Target, Universal stress protein from Entomospira: MMKITPKILVYIDGTEEALTAMRYAVYMAKIHQMELYGIHVINTKALNDLVNAKIFLQMEQAEYLNDMQADAHKHLDELIHLAERKGVPVHPLIEEGDVYKEVMHAIKQEQVDILVLGELSPIRTRRDDQHNDMERLVRNAPCSIFLVKDKKRVNHLYSSI
Starting binder, a 63-residue minibinder: MSAARMYERLVRRLFDRGEISEIEEDDDDDDVSIEVDFSDSLDLDLRRFIYRKLLALLRRRRQ

Predicted starting complex, target first:
């Protein structure tokens, strides 16, 4: 299949780091005339795992899920607003399930050329794990990856257009 | 249930189960953050999920 317009996909998780990545993705889509996709995954796998481990209570599960669904729409709306201010159309995707699987599926299904990720939010953990969703995406995604850093620089770039 | 009660219940449960050993709230003028000392019992994705949920509840508590 011949592609005329490259596709850039930003992963959105509601963190400040993801917001920086969103600004960068809008900037890149604008200056390079790329099709902009945004994906948020409602992480029901993690929710279910924590309920099964009895860290979250089963009676709380529906409330957590409702909150997560409402948040998903807000997060995607943030990308849409950032993009509209620059005249960039957005293809929003909201999925539920396993973050790694859903992002991988979207990359393949939409034939994404570039995946944009924010920095991992710092959690103060004693040891790093080897296998997490972000590490798996960086290792296994069948496309190029931008890991977005430097919030001040990115804010400046976004504001310049 | 209020975000304050949900936050307190989740924190207490995490301590009771030994999943965390310390939590510190940092009240910055522009931002609210937390530092959470997780045990090694949960993988990173689950720790990040818990961290983000705690932060979201704490931010709603301020509203």
């Amino acid at each position: 299949m011949m592609k005329i317009t490259p596709k850039i996909l930003v992963y959105i998780d509601g963190t400040e780091e993801a917001l920086t990545a969103m600004r960068y993705a809008v900037y890149m889509a604008k200056i390079h005339q790329m099709e902009l996709y945004g994906i948020h995954v409602i992480n029901t796998k993690a929710l279910n795992d924590l309920v099964n481990a009895k860290i979250f209570l089963q009676m709380e599960q529906a409330e957590y899920l409702n909150d997560m669904q409402a948040d998903a729409h807000k997060h995607l709306d943030e990308l849409i607003h950032l993009a509209e201010r620059k005249g960039v159309p957005v293809h929003p995707l909201i999925e539920e399930g396993d973050v790694y699987k859903e992002v991988m599926h979207a990359i393949k299904q939409e034939q994404v050329d570039i995946l944009v990720l924010g920095e991992l939010s710092p959690i103060r953990t004693r040891r790093d794990d080897q296998h997490n969703d972000m590490e798996r995406l960086v290792r296994n995604a069948p496309c190029s990856i931008f890991l977005v850093k430097d919030k001040k620089r990115v804010n400046h770039l976004y504001s310049s257009i | 249930m209020s975000a304050a009660r949900m936050y307190e219940r989740l924190v207490r449960r995490l301590f009771d189960r030994g999943e965390i050993s310390e939590i510190e709230e940092d009240d910055d003028d522009d931002d609210v953050s937390i530092e959470v000392d997780f045990s090694d019992s949960l993988d990173l994705d689950l720790r990040r999920f818990i961290y983000r949920k705690l932060l979201a509840l704490l931010r709603r508590r301020r509203q």

Let us begin with the site. On the target, a helical stretch offers nonpolar residues such as A46, L47, L50 and M68, and the loop residues I55, F56 and L57 add more. Acids lie among them: D49, E60, E63 and D67. To one side, a loop running from L120 to N132 brings I123 and three arginines, R124, R126 and R127, with D129 close by. The binder answers with two helices and a pair of strands. Its helix 1 faces I55, F56 and E60, its strand 2 runs beside R124, and its helix 2 crosses the nonpolar patch, with F49 at the center. Every structure and every binding outcome here is computed; nothing was measured in a laboratory.

Take R17, in the binder's helix 1. Its side chain hydrogen-bonds to the backbone of the target's K54 and rests against K54 and I55. The candidate is R17Q. Is it expected to keep, gain or lose binding to the target?

Result: Likely to keep it, at about the same predicted level, so the working design is unchanged. Q17 still hydrogen-bonds to the backbone of K54 but gives up the side-chain packing. Perhaps a polar group is enough here, without the charge.

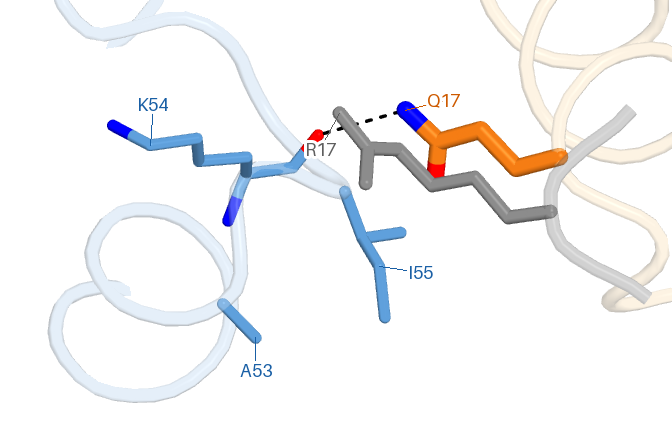
R17Q near the target's A53, K54 and I55, with the old side chain in gray, the new one in orange and target residues in blue. Only one of the repeated predictions is pictured each time, with dashes for its possible hydrogen bonds; the description keeps to bonds found in a majority of the models.

Now two mutations in helix 2, L44P + K53A. L44 lies against the target's I123, D129 and N132, and its backbone hydrogen-bonds to D129. K53 lies against Y64. Could the pair cost the binder some of its grip on the target?

Result: No, the predicted grip tightens, and both mutations enter the working design. The contacts don't readily explain it: P44 only grazes Q130 and N132, and A53 only grazes F56. Elsewhere, S33 gains a hydrogen bond to R124, while R47 loses its salt bridge with D129. The two mutations came together, so neither can claim the gain.

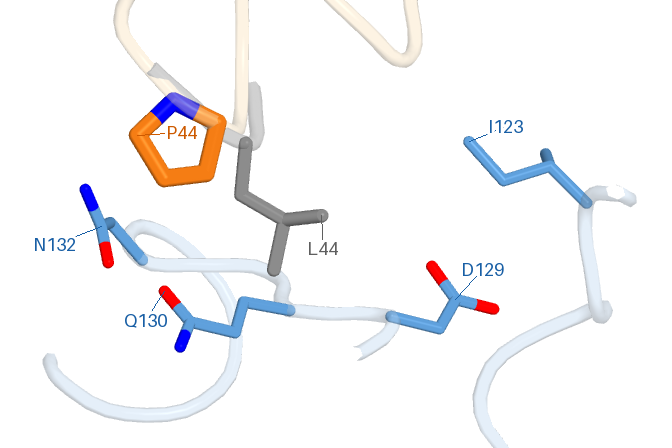
L44P beside the target's I123, D129, Q130 and N132.

Consider R13E + R47L. R13, in helix 1, makes a salt bridge with the target's E60, hydrogen-bonds to the backbone of I55 and packs against L57. R47, in helix 2, has only a slight contact with R127. Which direction does the affinity for the target move?

Result: Downward, and by a large predicted margin; the working design stands. E13 now leans on I55, and the whole binder settles differently on the target. A likely reason is charge, since a glutamate at 13 cannot pair with E60 as arginine did. R47L changed at the same time, so the blame stays shared.

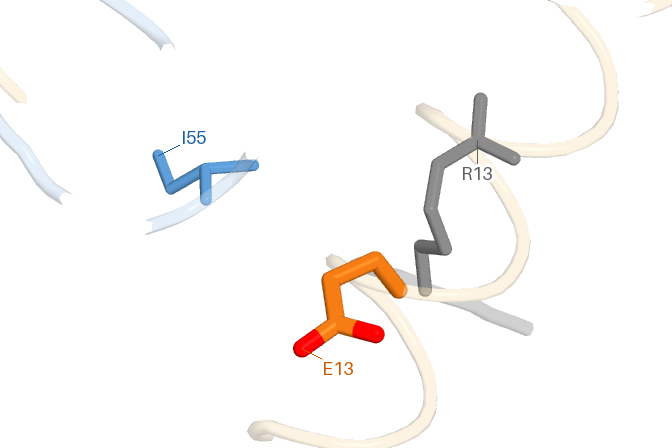
R13E near the target's I55, with the earlier binder laid over the variant.

L57 sits in helix 2 and just reaches the target's Y64. The candidate is L57G. Does it show enhanced affinity over the working design?

Result: No, the predicted affinity is greatly diminished, and the mutation is dropped. G57 has no lasting contact with the target. So slight a lost contact hardly accounts for so large a drop; perhaps the leucine's nonpolar side chain also matters inside the binder.

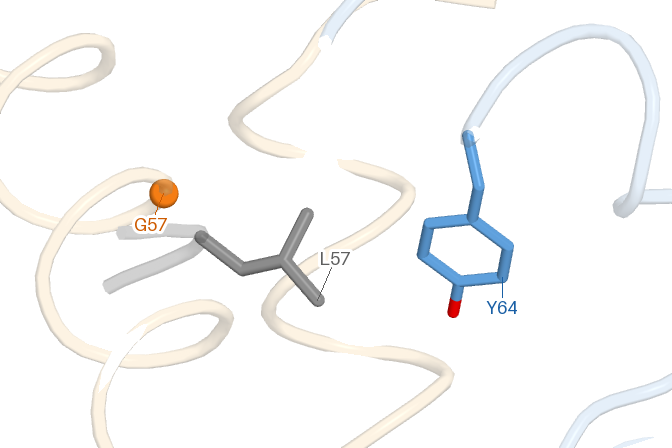
L57G and the target's Y64.

L46, in helix 2, lies against the target's A46, D49 and L50. Replace it with a larger, aromatic residue that carries a hydroxyl: L46Y. What's the verdict?

Result: Neutral. Predicted binding is about the same, and the working design stays as it was. Y46 keeps all three neighbors and adds a hydrogen bond to D49. The ring seems to fit, but the extra bond brings no visible advantage.

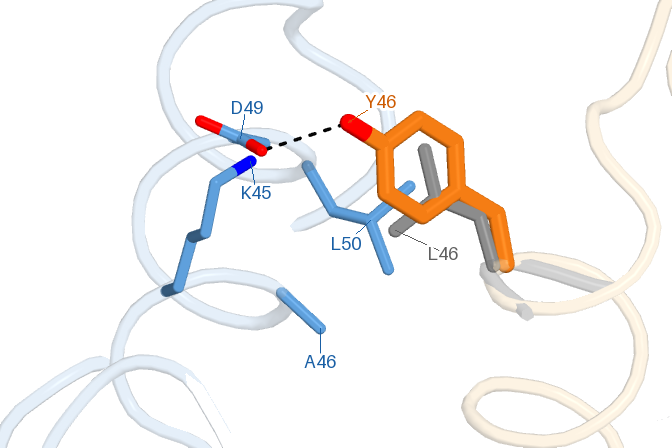
L46Y among the target's K45, A46, D49 and L50.

The same position returns with a neighbor, in L46V + R48K. L46 touches A46, D49 and L50, as before. R48 does more: it packs against the target's L120, I123 and H131, hydrogen-bonds to the backbone of S121 and forms a salt bridge with D129. Does this pair give the target a stronger partner than the working design?

Result: No, a far weaker one by prediction, and neither mutation is kept. V46 retains only a light touch on L50, and K48 holds no lasting contact at all. Valine's smaller side chain and the loss of R48's bonds could each contribute, and this candidate cannot separate them.

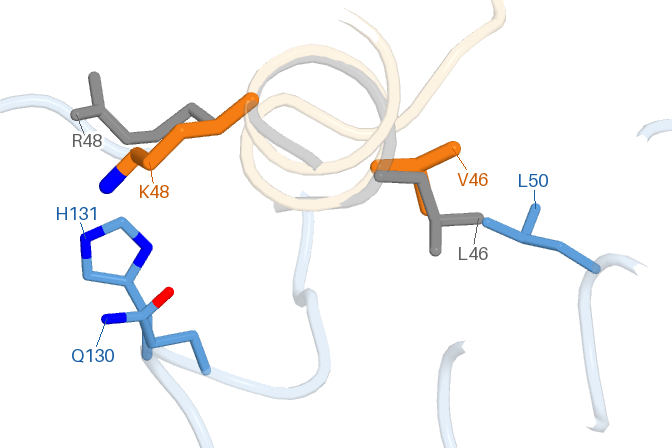
L46V and R48K near the target's L50, Q130 and H131, with the earlier binder laid over the variant.

Back to R13, with its salt bridge to E60, its hydrogen bond to the backbone of I55 and its packing on L57. This time the positive charge stays: R13K. Is the candidate expected to keep, gain or lose binding?

Result: Likely to keep it, with predicted binding about the same and no change to the working design. K13 itself only skims K54 and I55. The binder's R9 takes up the hydrogen bond to the backbone of I55 and packs on L57 and E60, which may be what makes up the difference.

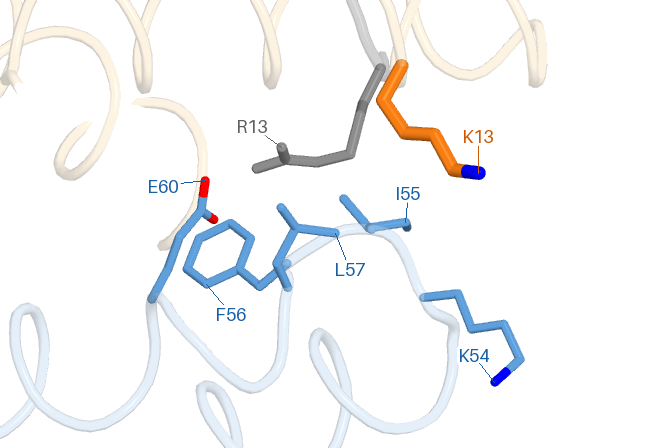
R13K near the target's K54, I55, F56, L57 and E60.

I34, in strand 2, has just a light contact with the target's R124. Could I34Q cost the binder some of its grip?

Result: Yes, the predicted grip loosens badly, and I34 stays. Q34 actually grazes more of the target, namely P122, I123 and R124, yet the binder shifts and R13 loses its packing on L57. Perhaps the nonpolar isoleucine matters more to the binder's own structure than to direct contact.

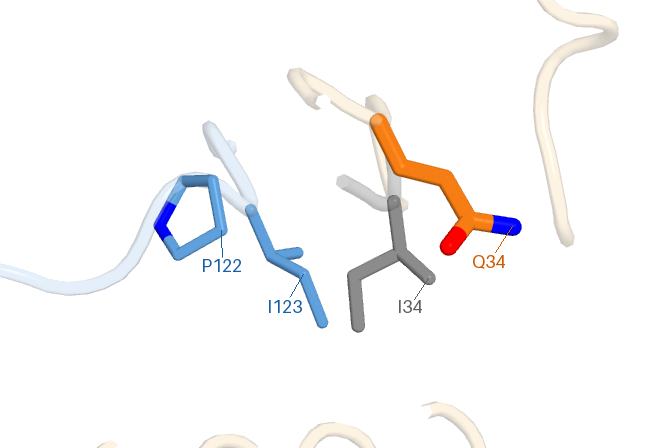
I34Q near the target's P122 and I123, with the earlier binder laid over the variant.

L14, in helix 1, lightly meets the target's I55. The candidate is L14Y. Which direction does the affinity move?

Result: Downward, far downward in the prediction, so the leucine remains. Y14 cannot be placed with confidence, so its contacts say little. A bulky ring with a polar hydroxyl may simply not suit the space that leucine fills.

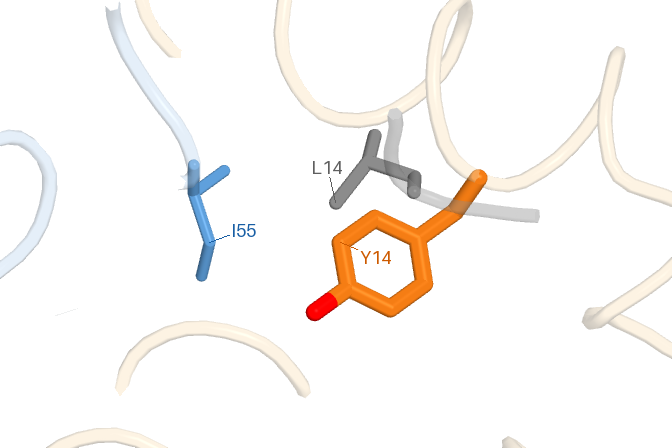
L14Y and the target's I55.

Here is I34E + R48L. I34 grazes R124. R48 packs on L120, I123 and H131, hydrogen-bonds to the backbone of S121 and pairs with D129. Does this candidate show enhanced affinity over the working design?

Result: No, the predicted affinity is much diminished, and the working design holds. E34 lightly touches I123 and R124, while L48 packs on L120, D133 and M134. The binder shifts as well. Leucine cannot form the salt bridge to D129, a plausible cost, but the change at 34 is tangled up with it.

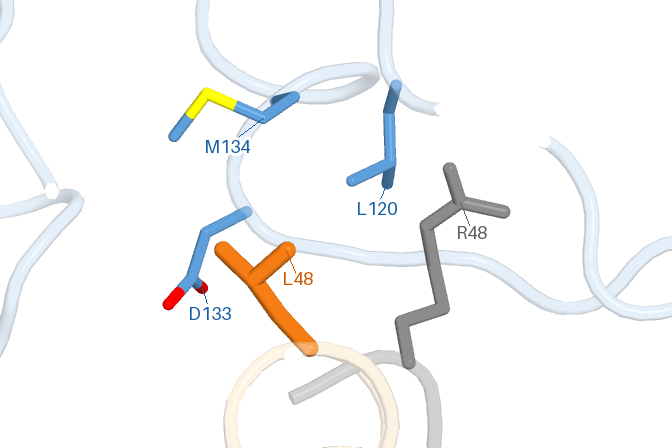
R48L near the target's L120, D133 and M134, with the earlier binder laid over the variant.

E35, in strand 2, packs against the target's R124 and forms a salt bridge with it. Reverse the charge: E35K. What's the verdict?

Result: Neutral. Predicted binding is about the same, and E35 stays in the working design. K35 still packs on R124, though the salt bridge is gone. Perhaps that salt bridge contributes little, since losing it costs nothing visible.

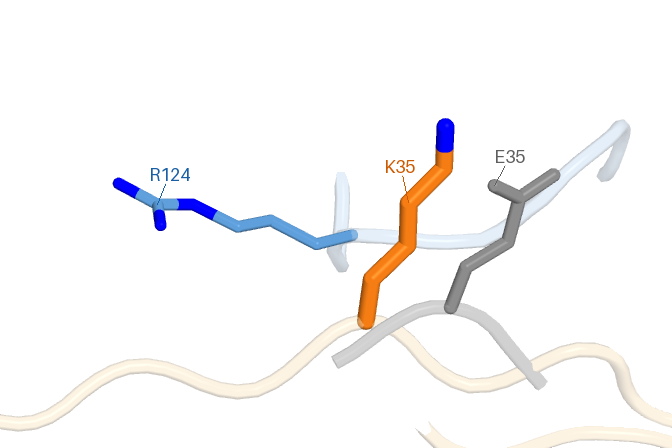
E35K beside the target's R124.

Consider L14K + I34V, two residues with light contacts: L14 on the target's I55, I34 on R124. Does the pair make a stronger partner for the target than the working design?

Result: No, a far weaker one by prediction, and both mutations are set aside. Neither new side chain is placed with confidence, so the contacts give no firm explanation. A charged lysine where a nonpolar leucine sat is one plausible cause, but I34V may share it.

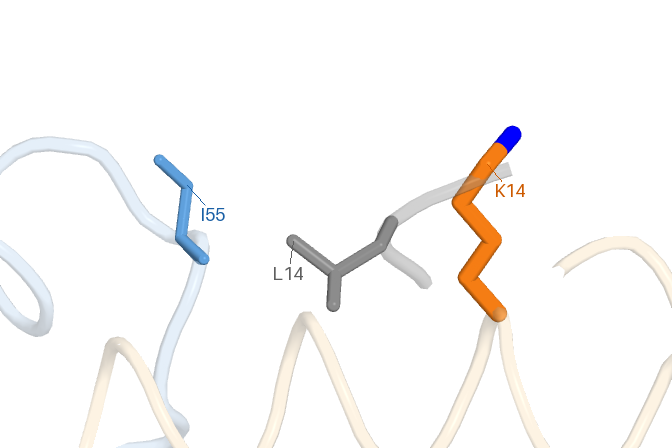
L14K near the target's I55, with the variant laid over the earlier design.

L10, in helix 1, packs against the target's F56. L10I keeps the size and the nonpolar character and changes only the branching. Is the candidate expected to keep, gain or lose binding?

Result: Likely to gain binding, and L10I joins the working design. I10 keeps its contact with F56. Around it, M1 reaches E60, and R13 and L14 pack on I55, while M6 lets go of Y64. The altered shape may let these neighbors settle better, though that is only a guess.

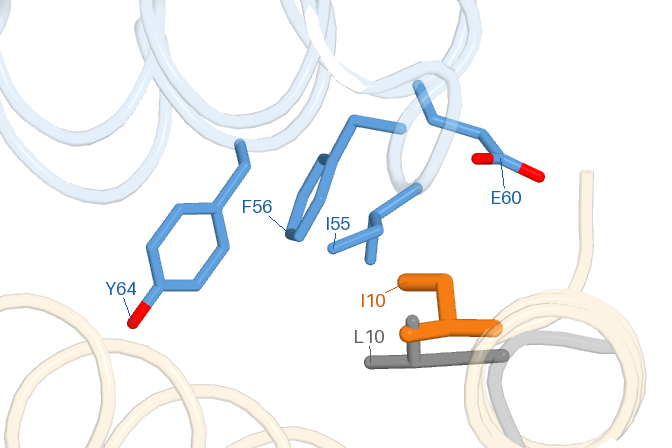
L10I near the target's I55, F56, E60 and Y64.

Now V36I + A53E. V36, in strand 2, shares backbone hydrogen bonds with the target's R124 and T125. A53, in helix 2, packs against Y64. Could this pair cost the binder some of its grip?

Result: Yes, the predicted grip loosens greatly, and neither mutation is kept. I36 keeps the same backbone bonds, while E53 only brushes Y64. A charge in place of small, nonpolar alanine is a reasonable suspect, but the two mutations were not tested apart.

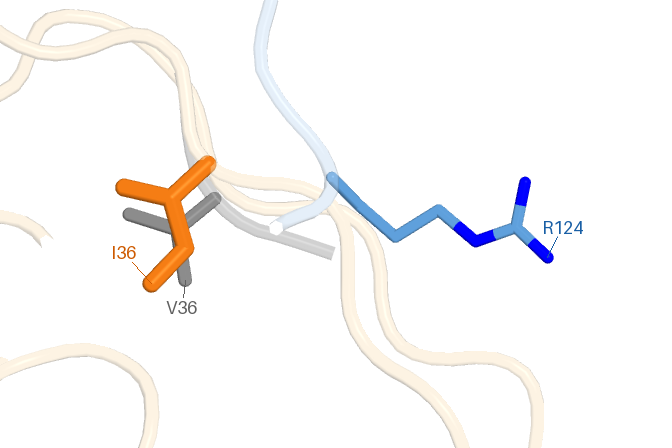
V36I beside the target's R124.

I50, in helix 2, packs against the target's L50. I50V trims it by a single carbon. Which direction does the affinity move?

Result: Downward, by a large predicted margin, so I50 stays. V50 is not placed with confidence. The shorter side chain may fill the space near L50 less well.

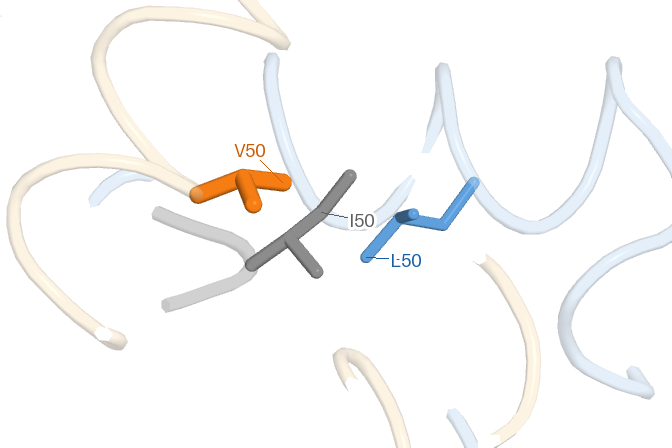
I50V and the target's L50.

R9, in helix 1, has only a faint contact with the target's E60 in the working design. R9G removes the side chain altogether. Does this candidate show enhanced affinity over the working design?

Result: Yes, enhanced in the prediction, and R9G is carried forward. G9 has no lasting contact with the target, so the contacts do not explain the gain. They do suggest that little was lost with the arginine.

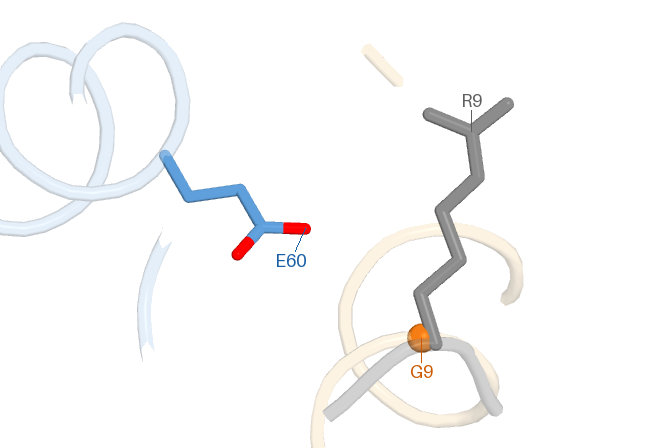
R9G near the target's E60.

Try R17Q + R60K. R17 hydrogen-bonds to the backbone of the target's A53 and packs on K54 and I55. R60, in helix 2, packs on D67 and forms a salt bridge with it. What's the verdict?

Result: Neutral. Predicted binding is about the same, and the working design keeps both arginines. Q17 hydrogen-bonds to the backbone of A53 and K54, and K60 keeps the salt bridge with D67. Retaining those polar links probably explains the even result.

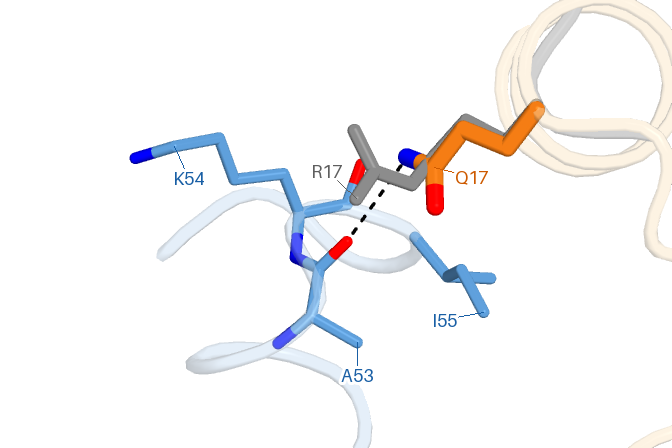
R17Q near the target's A53, K54 and I55.

F49, in helix 2, packs against seven target residues: N43, A46, L47, L50, F56, Y64 and M68. The candidate is F49Q. Does it give the target a stronger partner than the working design?

Result: No, a far weaker one by prediction, and F49 stays. Q49 keeps A46 and L50 and gains a hydrogen bond to D49, but the other contacts go. A polar side chain probably cannot replace a large aromatic ring in a mostly nonpolar pocket.

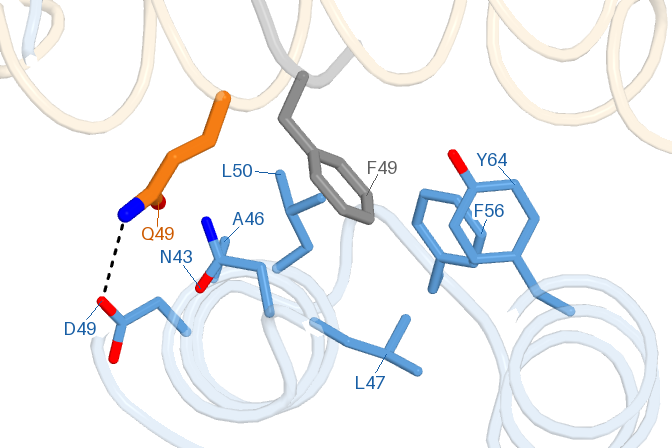
F49Q among the target's N43, A46, L47, D49, L50, F56 and Y64.

The overall best is the working design carrying R9G, L10I, L44P and K53A, predicted to bind far more strongly than the starting binder: MSAARMYEGIVRRLFDRGEISEIEEDDDDDDVSIEVDFSDSLDPDLRRFIYRALLALLRRRRQ

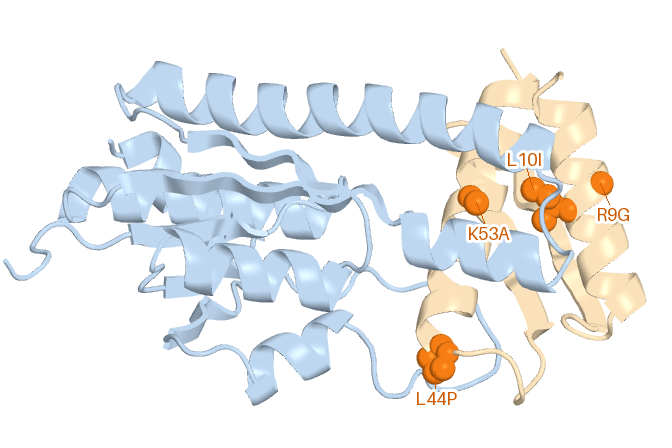
The whole final complex, with the target in pale blue, the binder in pale orange and the side chains that differ from the start as orange spheres.

What, then, does this target want from a binder? The predictions favor a nonpolar core on helix 2. Position 49 needs a large aromatic ring to fill the pocket around L47, L50, F56 and M68. Position 50 favors isoleucine over even the slightly smaller valine. Position 46 accepts leucine or tyrosine; valine there failed only alongside R48K, so its own cost is unknown.

On helix 1, position 10 does well with isoleucine against F56, and position 14 favors leucine near I55. Position 13 favors a positive charge near E60: lysine serves about as well as arginine, while glutamate did badly in a pair. Position 17 tolerates glutamine, which can still reach the backbone of A53 or K54.

At the edges, position 60 suits a positive charge facing D67. Arginine at 48 looks worth keeping for S121 and D129, though both of its replacements came with a second mutation. Position 35 appears indifferent to the sign of its charge.

As for what to avoid, the predictions speak against glutamine at 34, glycine at 57 and tyrosine at 14, even though the original residues barely meet the target. A small contact does not mean a dispensable residue. Yet R9G improved the prediction by removing one, so each position has to be tested. Proline at 44 and alanine at 53 are favored together, and their separate shares remain unknown.